# A minibinder for kinesin light chain

The starting design is a 78-residue minibinder that rests its first and third helices against kinesin light chain from Rotaria sp. Silwood2. The target sequence may represent a single domain.

Target: MHPNLGDTFNNIGEIYLSNGHSYEARINLEKALEIRLKSLPTDHPTLSASYSNLGCAYDRMGNSGKAIEYHKKSLDISLKSMPKNHPDLATTYNNMAECYSELDDLALALFYHKKTLKIRLKSLSNDHPDIINSYSNIGSLYTDEQKYKLALKYLKKAISKSSSATITKNYWIVYVLI

Starting design: MSKRRRRRRKREAEKYARLAKSLLKKDEKGIFSPELREALRNFIDEMEESGFEGEVTAEQRDFIYGAVMLWGKDEMKQ

Modelled complex:
Amino acid sequence: MHPNLGDTFNNIGEIYLSNGHSYEARINLEKALEIRLKSLPTDHPTLSASYSNLGCAYDRMGNSGKAIEYHKKSLDISLKSMPKNHPDLATTYNNMAECYSELDDLALALFYHKKTLKIRLKSLSNDHPDIINSYSNIGSLYTDEQKYKLALKYLKKAISKSSSATITKNYWIVYVLI
Amino acid sequence: MSKRRRRRRKREAEKYARLAKSLLKKDEKGIFSPELREALRNFIDEMEESGFEGEVTAEQRDFIYGAVMLWGKDEMKQ
């Protein structure tokens, strides 16, 4: 039995997230999770989605620590139900990397962004936008660590597969900083 | 809360000040207009005077990015 009320609160929460109303999103998403936990098995994929949405909501509210807790709960379910190279796992790792970056834990942010890149390289085409974004994210982290030669290495990979103005700008910024 | 935001803001100010300094040093050909060179120098002075505690404004980011792209386009011609 799937309680439609849980889905209703989840949908409202997702709308608030997309509109930037993170506090309202969190309230509705927590209500959705409460209802779903009463009617679904603990390993149900719908709970993984609920945890992921709450992770995003807490991160946008500036509580990256709690966001990581929720993303770990989402990951625990996904690892049991998906192939290890599934793109959705890379999305979760990417979100965790962003949370660690907000916490100034650049080592863990780098670890999860590299884990993201590894999965995407195995599961997506070489010119897929998500691979390009992963190279760019790693380059940005190395820039933040002031490791400009390493940053340039990864930004070169991103720019070689994209003509994005943003990636080009980031490449030249690093080049000037060297 | 404000400690993390202040640290990130200072890191940003330091990064952009280093960028502006490098651009002025690299512009041996005189690609930048006198107005742009003055804006870059004034920005550096403002950041150093505040101990890099000041916020980098969107306008300041824009003219620094413009200088980066202008220099980069000229560098590509070689």

On binder helix 1, Arg4, Arg7, Arg8 and Arg11 face an acidic patch made of target Glu102, Leu103 and Asp104. Further along, binder Arg18, Leu19, Ser22, Leu23 and Lys26 meet the target's hydrophobic end, around Val176 and Leu177. Binder helix 3 covers target Lys169, Trp172, Ile173 and Tyr175. All structures and binding outcomes here are computed predictions, not measurements.

Round 1. Q: Is Leu23Gln/Glu75His predicted to raise, lower or preserve binding? A: It lowers predicted binding sharply. In the starting design, binder Leu23 lies against target Val176, and binder Glu75 against target Trp172. The variant cannot be placed reliably, so its contacts are unknown. A polar amide may be a poor partner for valine, but this round cannot separate the two changes. The starting design remains the current lead.

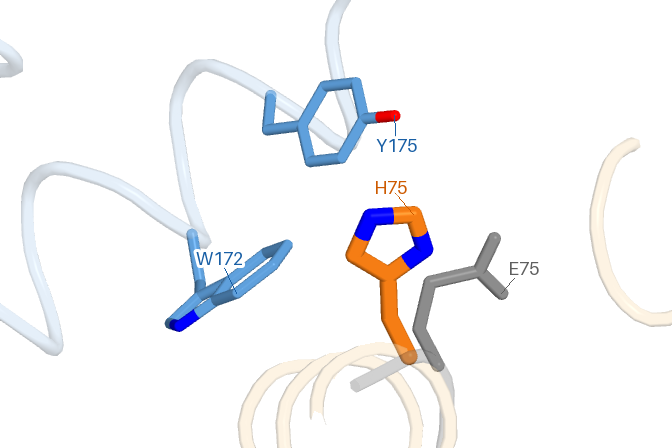
Glu75His beside target Trp172 and Tyr175, with the old side chain in gray, the new one in orange and target residues in blue. Dashes in these pictures mark polar contacts in a single prediction; the text counts only contacts that most of the models share.

Round 2. Q: If Arg8Lys/Ser22Arg were made, would predicted binding suffer? A: No, it would improve. Binder Lys8 gives up the salt bridge to target Glu102, keeps the hydrogen bond to its backbone and leans on Asp104. Where Ser22 simply touches target Val176, Arg22 also reaches Leu177 and hydrogen-bonds to the backbone of Val176 and Ile178. Binder Lys15 joins in at Leu177. The longer reach at position 22 plausibly helps, though neither change is tested alone. Both enter the current lead.

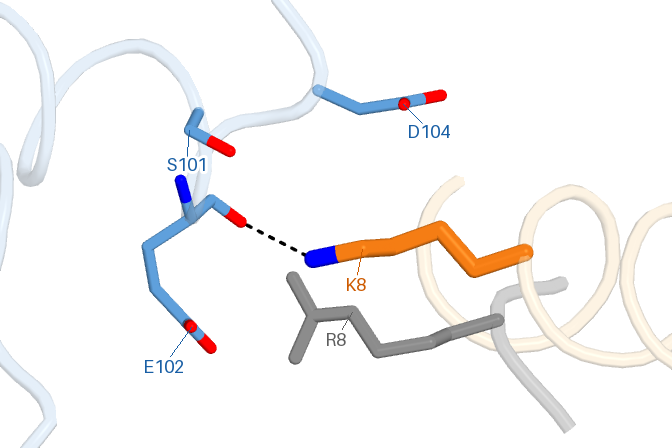
Arg8Lys with target Ser101, Glu102 and Asp104.

Round 3. Q: Going by predicted binding, would I regret ordering Arg22Tyr? A: Probably; predicted binding gets far worse. The change removes the binder arginine that bonds to the backbone of target Val176 and Ile178, and no trustworthy arrangement of the complex emerges. A rigid ring presumably cannot follow the path of a flexible side chain here.

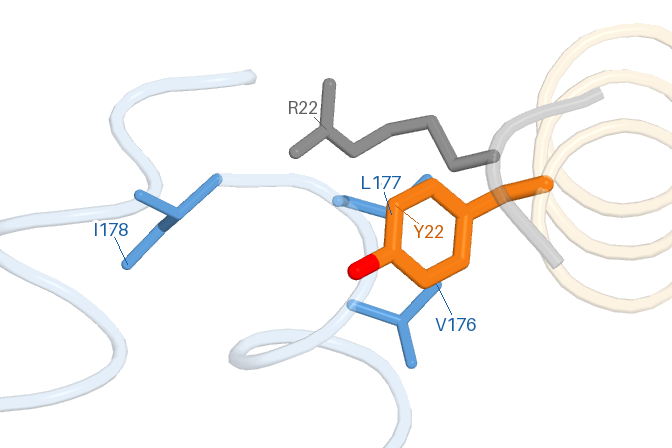
Arg22Tyr with target Val176, Leu177 and Ile178.

Round 4. Q: Is modelled binding diminished in the Arg22Gln/Met69Trp variant? A: No, it is about the same. Binder Gln22 reproduces arginine's hydrogen bonds to the target backbone and its contact with Val176 and Leu177. Binder residue 69 shifts from target Lys169 to Thr168. Unless the changes offset each other, position 22 seems to need a long hydrogen-bond donor more than a charge. Neither change is carried forward.

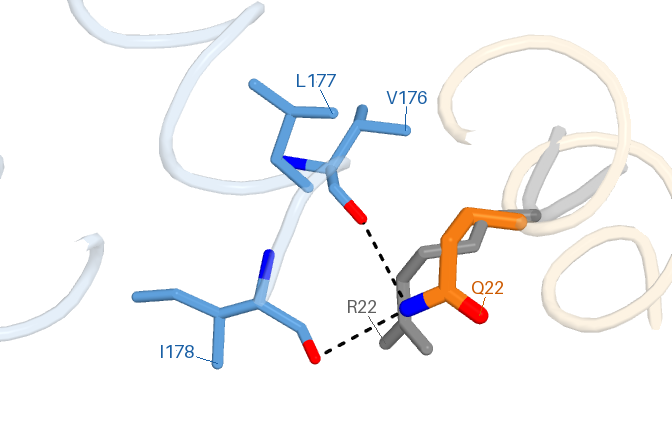
Arg22Gln beside target Val176, Leu177 and Ile178.

Round 5. Q: If you tried Arg22Ile/Lys26Ser, what would you anticipate for binding? A: A predicted decline. Binder Ile22 still lies against target Val176 and Leu177, but its hydrocarbon side chain cannot bond to the backbone. Shortening binder Lys26 to serine also ends its steady contact with Val176. Either loss could account for the result, and the current lead stands.

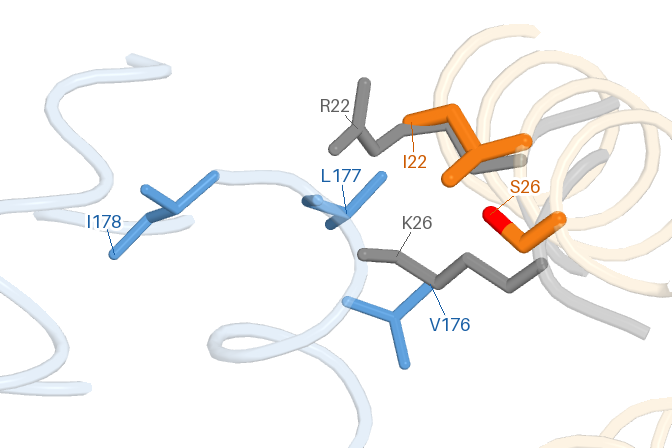
Arg22Ile/Lys26Ser with target Val176, Leu177 and Ile178.

Round 6. Q: Does Arg11Lys/Glu14Phe raise, lower or preserve computed binding? A: It lowers it. Binder Lys11 retains the salt bridge to target Asp104, while Phe14 finds no lasting partner where Glu14 grazes target Gln146. Nearby, binder Arg4 and Lys8 slip off Asp104, and binder Lys15 leaves target Leu177. The pair appears to loosen helix 1 even though the charge at position 11 survives, and it is dropped.

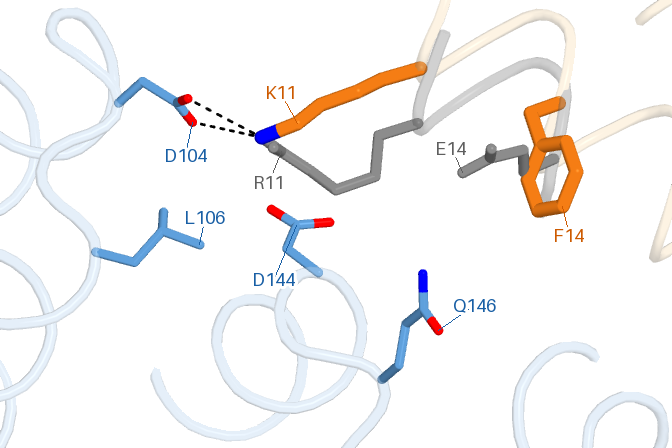
Arg11Lys/Glu14Phe with target Asp104, Leu106, Asp144 and Gln146.

Round 7. Q: Would predicted binding suffer if Arg4Ile/Trp71Leu were made? A: No, it would improve. Binder Ile4 lets go of target Asp104 but stays on Leu103, a natural hydrophobic partner. Binder Leu71 only brushes target Val176, whereas Trp71 covers Trp172, Tyr175 and Val176. Other binder residues gain contacts: Arg11 with target Asp144, Arg18 with the backbone of Ile178, and Glu75 with Tyr175. Removing the bulky ring may let the binder settle differently, though the credit cannot be divided. Both changes join the current lead.

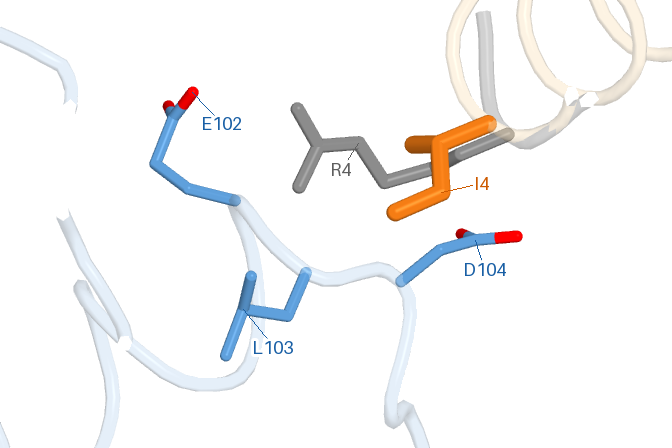
Arg4Ile beside target Glu102, Leu103 and Asp104.

Round 8. Q: Is Ile4Arg/Arg22Ser something I'd regret ordering? A: Probably; binding is predicted to get worse. Both changes restore starting residues. Binder Arg4 regains target Asp104, and Ser22 keeps a hydrogen bond to the backbone of target Val176 but falls short of Leu177. The links from binder Arg11 to target Asp144 and from binder Arg18 to target Ile178 disappear. Either reversal may be responsible, and the current lead keeps Ile4 and Arg22.

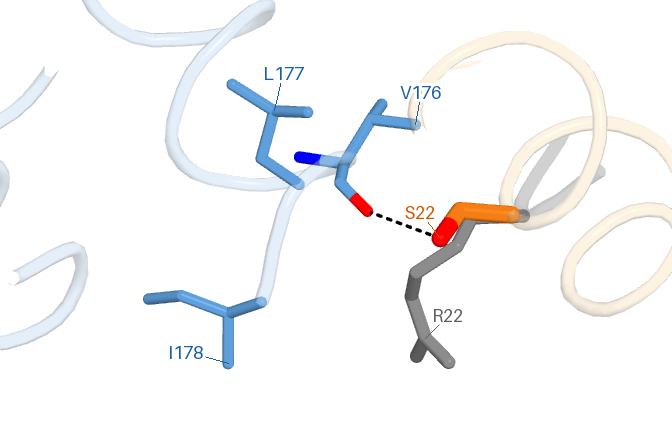
Arg22Ser with target Val176, Leu177 and Ile178.

Round 9. Q: Is predicted binding diminished in the Lys8Tyr/Met69Gln variant? A: Yes, greatly. Binder Tyr8 still meets target Asp104 and the backbone of Ser101, but loses lysine's hydrogen bond to the backbone of Glu102. Binder Gln69 does not hold methionine's contact with target Lys169. Removing a positive charge beside the acidic patch may add to the cost, although the share of each change is unknown. Neither is kept.

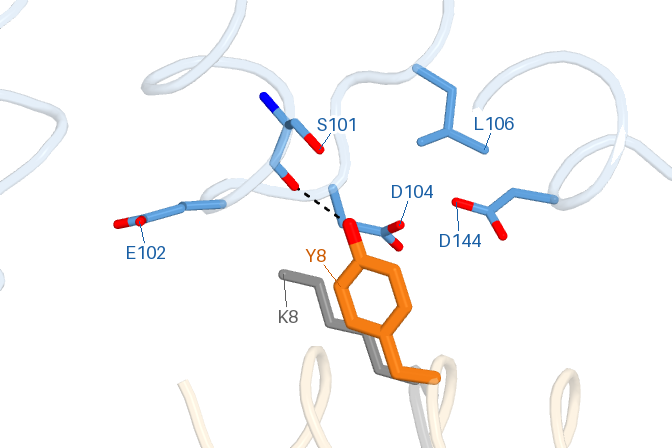
Lys8Tyr with target Ser101, Glu102, Asp104, Leu106 and Asp144.

Round 10. Q: What outcome for binding would you anticipate from Arg18His/Val68Ala? A: A large predicted decline. Binder Arg18 lies along target Tyr148 and Leu177 and bonds to the backbone of Leu177 and Ile178; histidine merely touches Leu177. Binder Ala68 only skims target Trp172 and Ile173, where valine sits firmly. Binder Arg11, Lys15 and Arg22 also shed contacts, while Lys73 and Met76 gain some. Shorter side chains on both helices probably leave the hydrophobic surface poorly covered. The current lead stays.

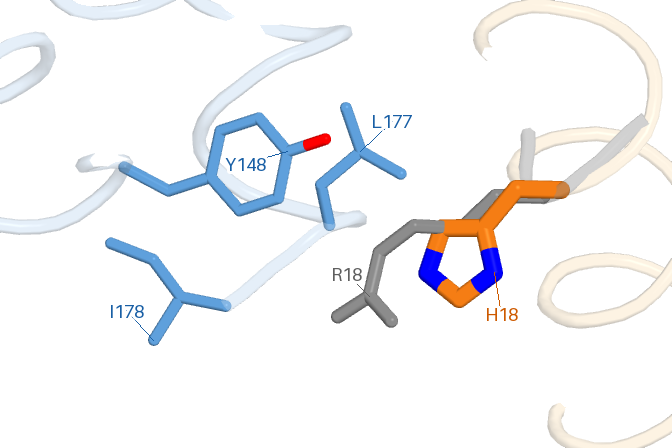
Arg18His beside target Tyr148, Leu177 and Ile178.

Round 11. Q: Does Leu23Gln alone raise, lower or preserve predicted binding? A: It lowers it sharply. Binder Leu23 rests on target Val176, and with glutamine there the complex has no dependable placement. This isolates one change from round 1 and shows that it is enough for a large predicted loss, likely because Val176 needs a nonpolar neighbour here. The effect of Glu75His remains unknown, and Leu23 stays.

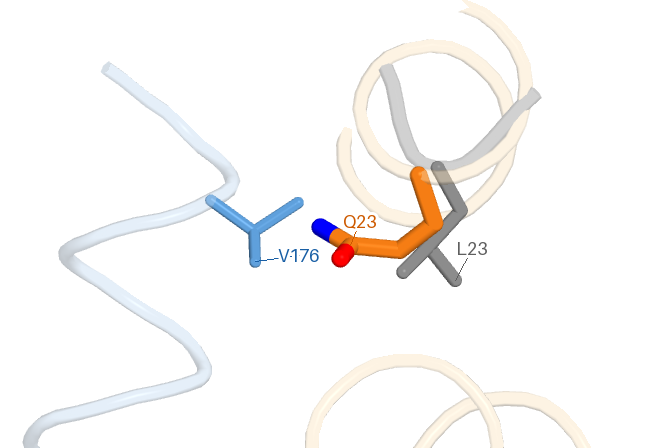
Leu23Gln near target Val176, with the variant overlaid on the earlier design's pose.

Round 12. Q: If Arg7Tyr/Lys26Ile were made, would modelled binding suffer? A: Yes, severely. Binder Tyr7 stays against target Asp104 but cannot form arginine's salt bridge. Binder Ile26 touches target Val176, as lysine does, while binder Arg18 loses its hydrogen bond to target Ile178. The missing charge pair is the likeliest cause, though it is not isolated. Both changes are set aside.

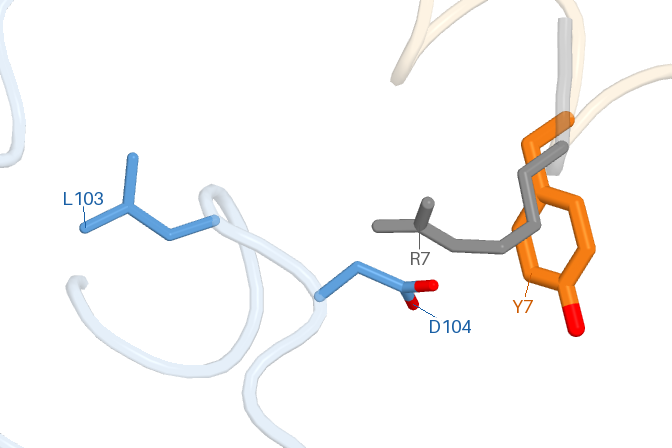
Arg7Tyr with target Leu103 and Asp104.

Round 13. Q: Would I regret ordering Lys8Arg/Arg22Ile? A: Probably; predicted binding gets much worse. Binder Arg8 trades contact with target Asp104 for a salt bridge to Glu102. Binder Ile22 keeps target Leu177 but loses Val176, including the backbone hydrogen bond. Binder Lys26 also leaves Val176, Arg18 releases target Ile178, and the helix 3 contacts shift. Ile22 also features in the decline of round 5, which makes it a suspect without clearing Arg8. The current lead is unchanged.

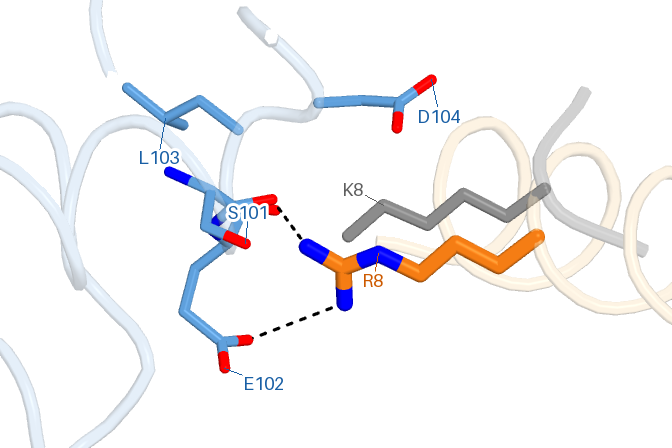
Lys8Arg with target Ser101, Glu102, Leu103 and Asp104.

Round 14. Q: Is computed binding diminished in the Arg11Asn/Gly72Ile variant? A: Yes, it is. Short, neutral Asn11 loses both the salt bridge to target Asp104 and the contact with Asp144. Binder Ile72 meets target Trp172 and Tyr175, where glycine hardly reaches Trp172, but binder Arg18, Val68 and Met69 lose their links to target Ile178, Ile173 and Lys169, respectively. The added hydrophobic contact apparently fails to cover these losses, and neither change is kept.

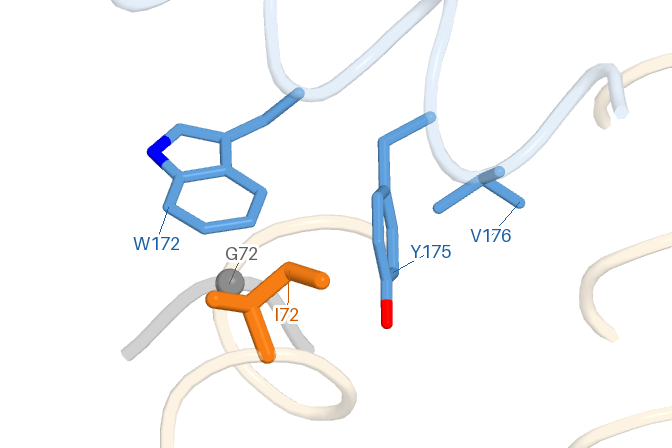
Gly72Ile beside target Trp172, Tyr175 and Val176.

Round 15. Q: If you tried Tyr65Glu, what would you anticipate for binding? A: A predicted improvement. Binder Glu65 preserves tyrosine's contact with target Lys169 and Ile173 and adds a salt bridge to Lys169. Binder Met69 also picks up target Trp172. This single change earns the credit, most plausibly because it matches the lysine's charge while keeping the existing contacts. Glu65 enters the current lead.

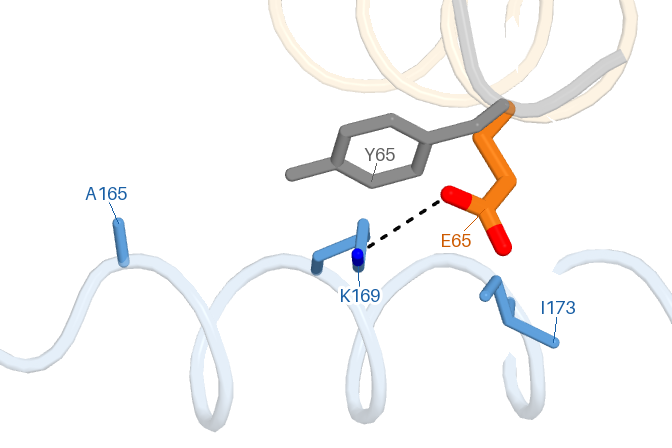
Tyr65Glu with target Ala165, Lys169 and Ile173.

Round 16. Q: Is Arg11Tyr expected to raise, lower or preserve binding? A: It lowers expected binding greatly. Binder Tyr11 stays against target Asp144 and finds a hydrogen bond to the backbone of Thr143, but the salt bridge to Asp104 is gone. Binder Arg7 also sits less closely against Asp104. Together with round 14, this suggests that position 11 needs its positive charge. Arg11 stays.

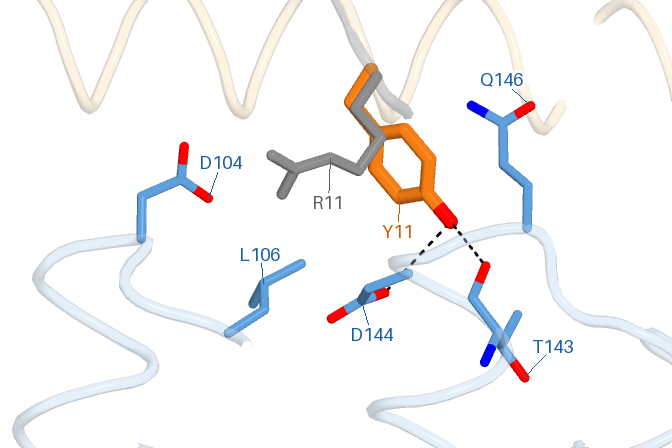
Arg11Tyr with target Asp104, Leu106, Thr143, Asp144 and Gln146.

Round 17. Q: If Leu19Lys/Glu65Lys were made, would predicted binding suffer? A: Yes, badly. In the current lead, binder Leu19 nestles among target Ile173, Val176 and Leu177, and binder Glu65 pairs with target Lys169. The variant yields no reliable structure of the complex to inspect. A charge in the hydrophobic cluster, repulsion between lysines, or both could be responsible. Neither change is adopted.

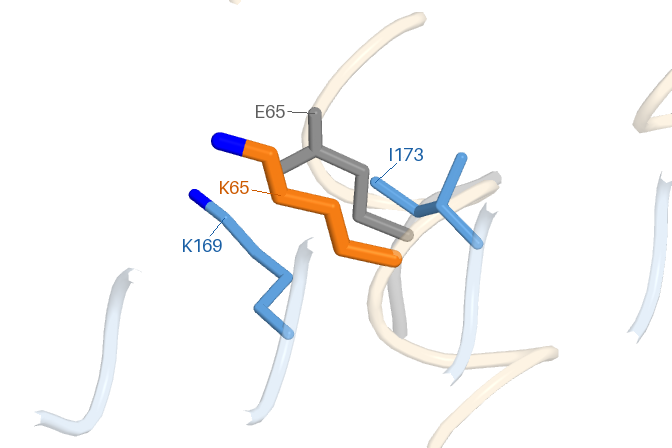
Glu65Lys near target Lys169 and Ile173, with the variant overlaid on the earlier design's pose.

The best design overall comes from round 15 and carries Arg4Ile/Arg8Lys/Ser22Arg/Tyr65Glu/Trp71Leu. It is predicted to bind far better than the starting design, and its interface is modelled with confidence.

Final design: MSKIRRRKRKREAEKYARLAKRLLKKDEKGIFSPELREALRNFIDEMEESGFEGEVTAEQRDFIEGAVMLLGKDEMKQ

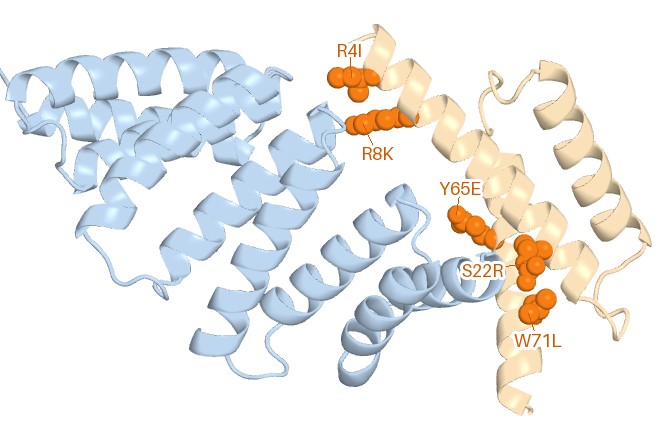
The whole final complex, with the target in pale blue, the binder in pale orange and side chains that differ from the start as orange spheres.

At the target's acidic patch, the predictions favor positive side chains. Binder Arg7 and Arg11 form salt bridges to target Asp104, and binder Lys8 bonds to the neighbouring backbone. Every variant with tyrosine at one of these positions fares far worse, although only position 11 is tested alone. Binder Ile4 beside target Leu103 and the smaller Leu71 on helix 3 are favored as a pair.

At the target's hydrophobic end, the predictions favor nonpolar side chains at binder positions 19, 23 and 68, with the clearest evidence for Leu23. Beside them belong long hydrogen-bond donors that can reach the target backbone: arginine at 18, and arginine or possibly glutamine at 22. Facing target Lys169, they favor glutamate at binder position 65.

The predictions argue against polar or charged replacements for the central leucines, aromatic or branched side chains at position 22, and giving up a salt bridge to target Asp104, even in exchange for a new contact elsewhere.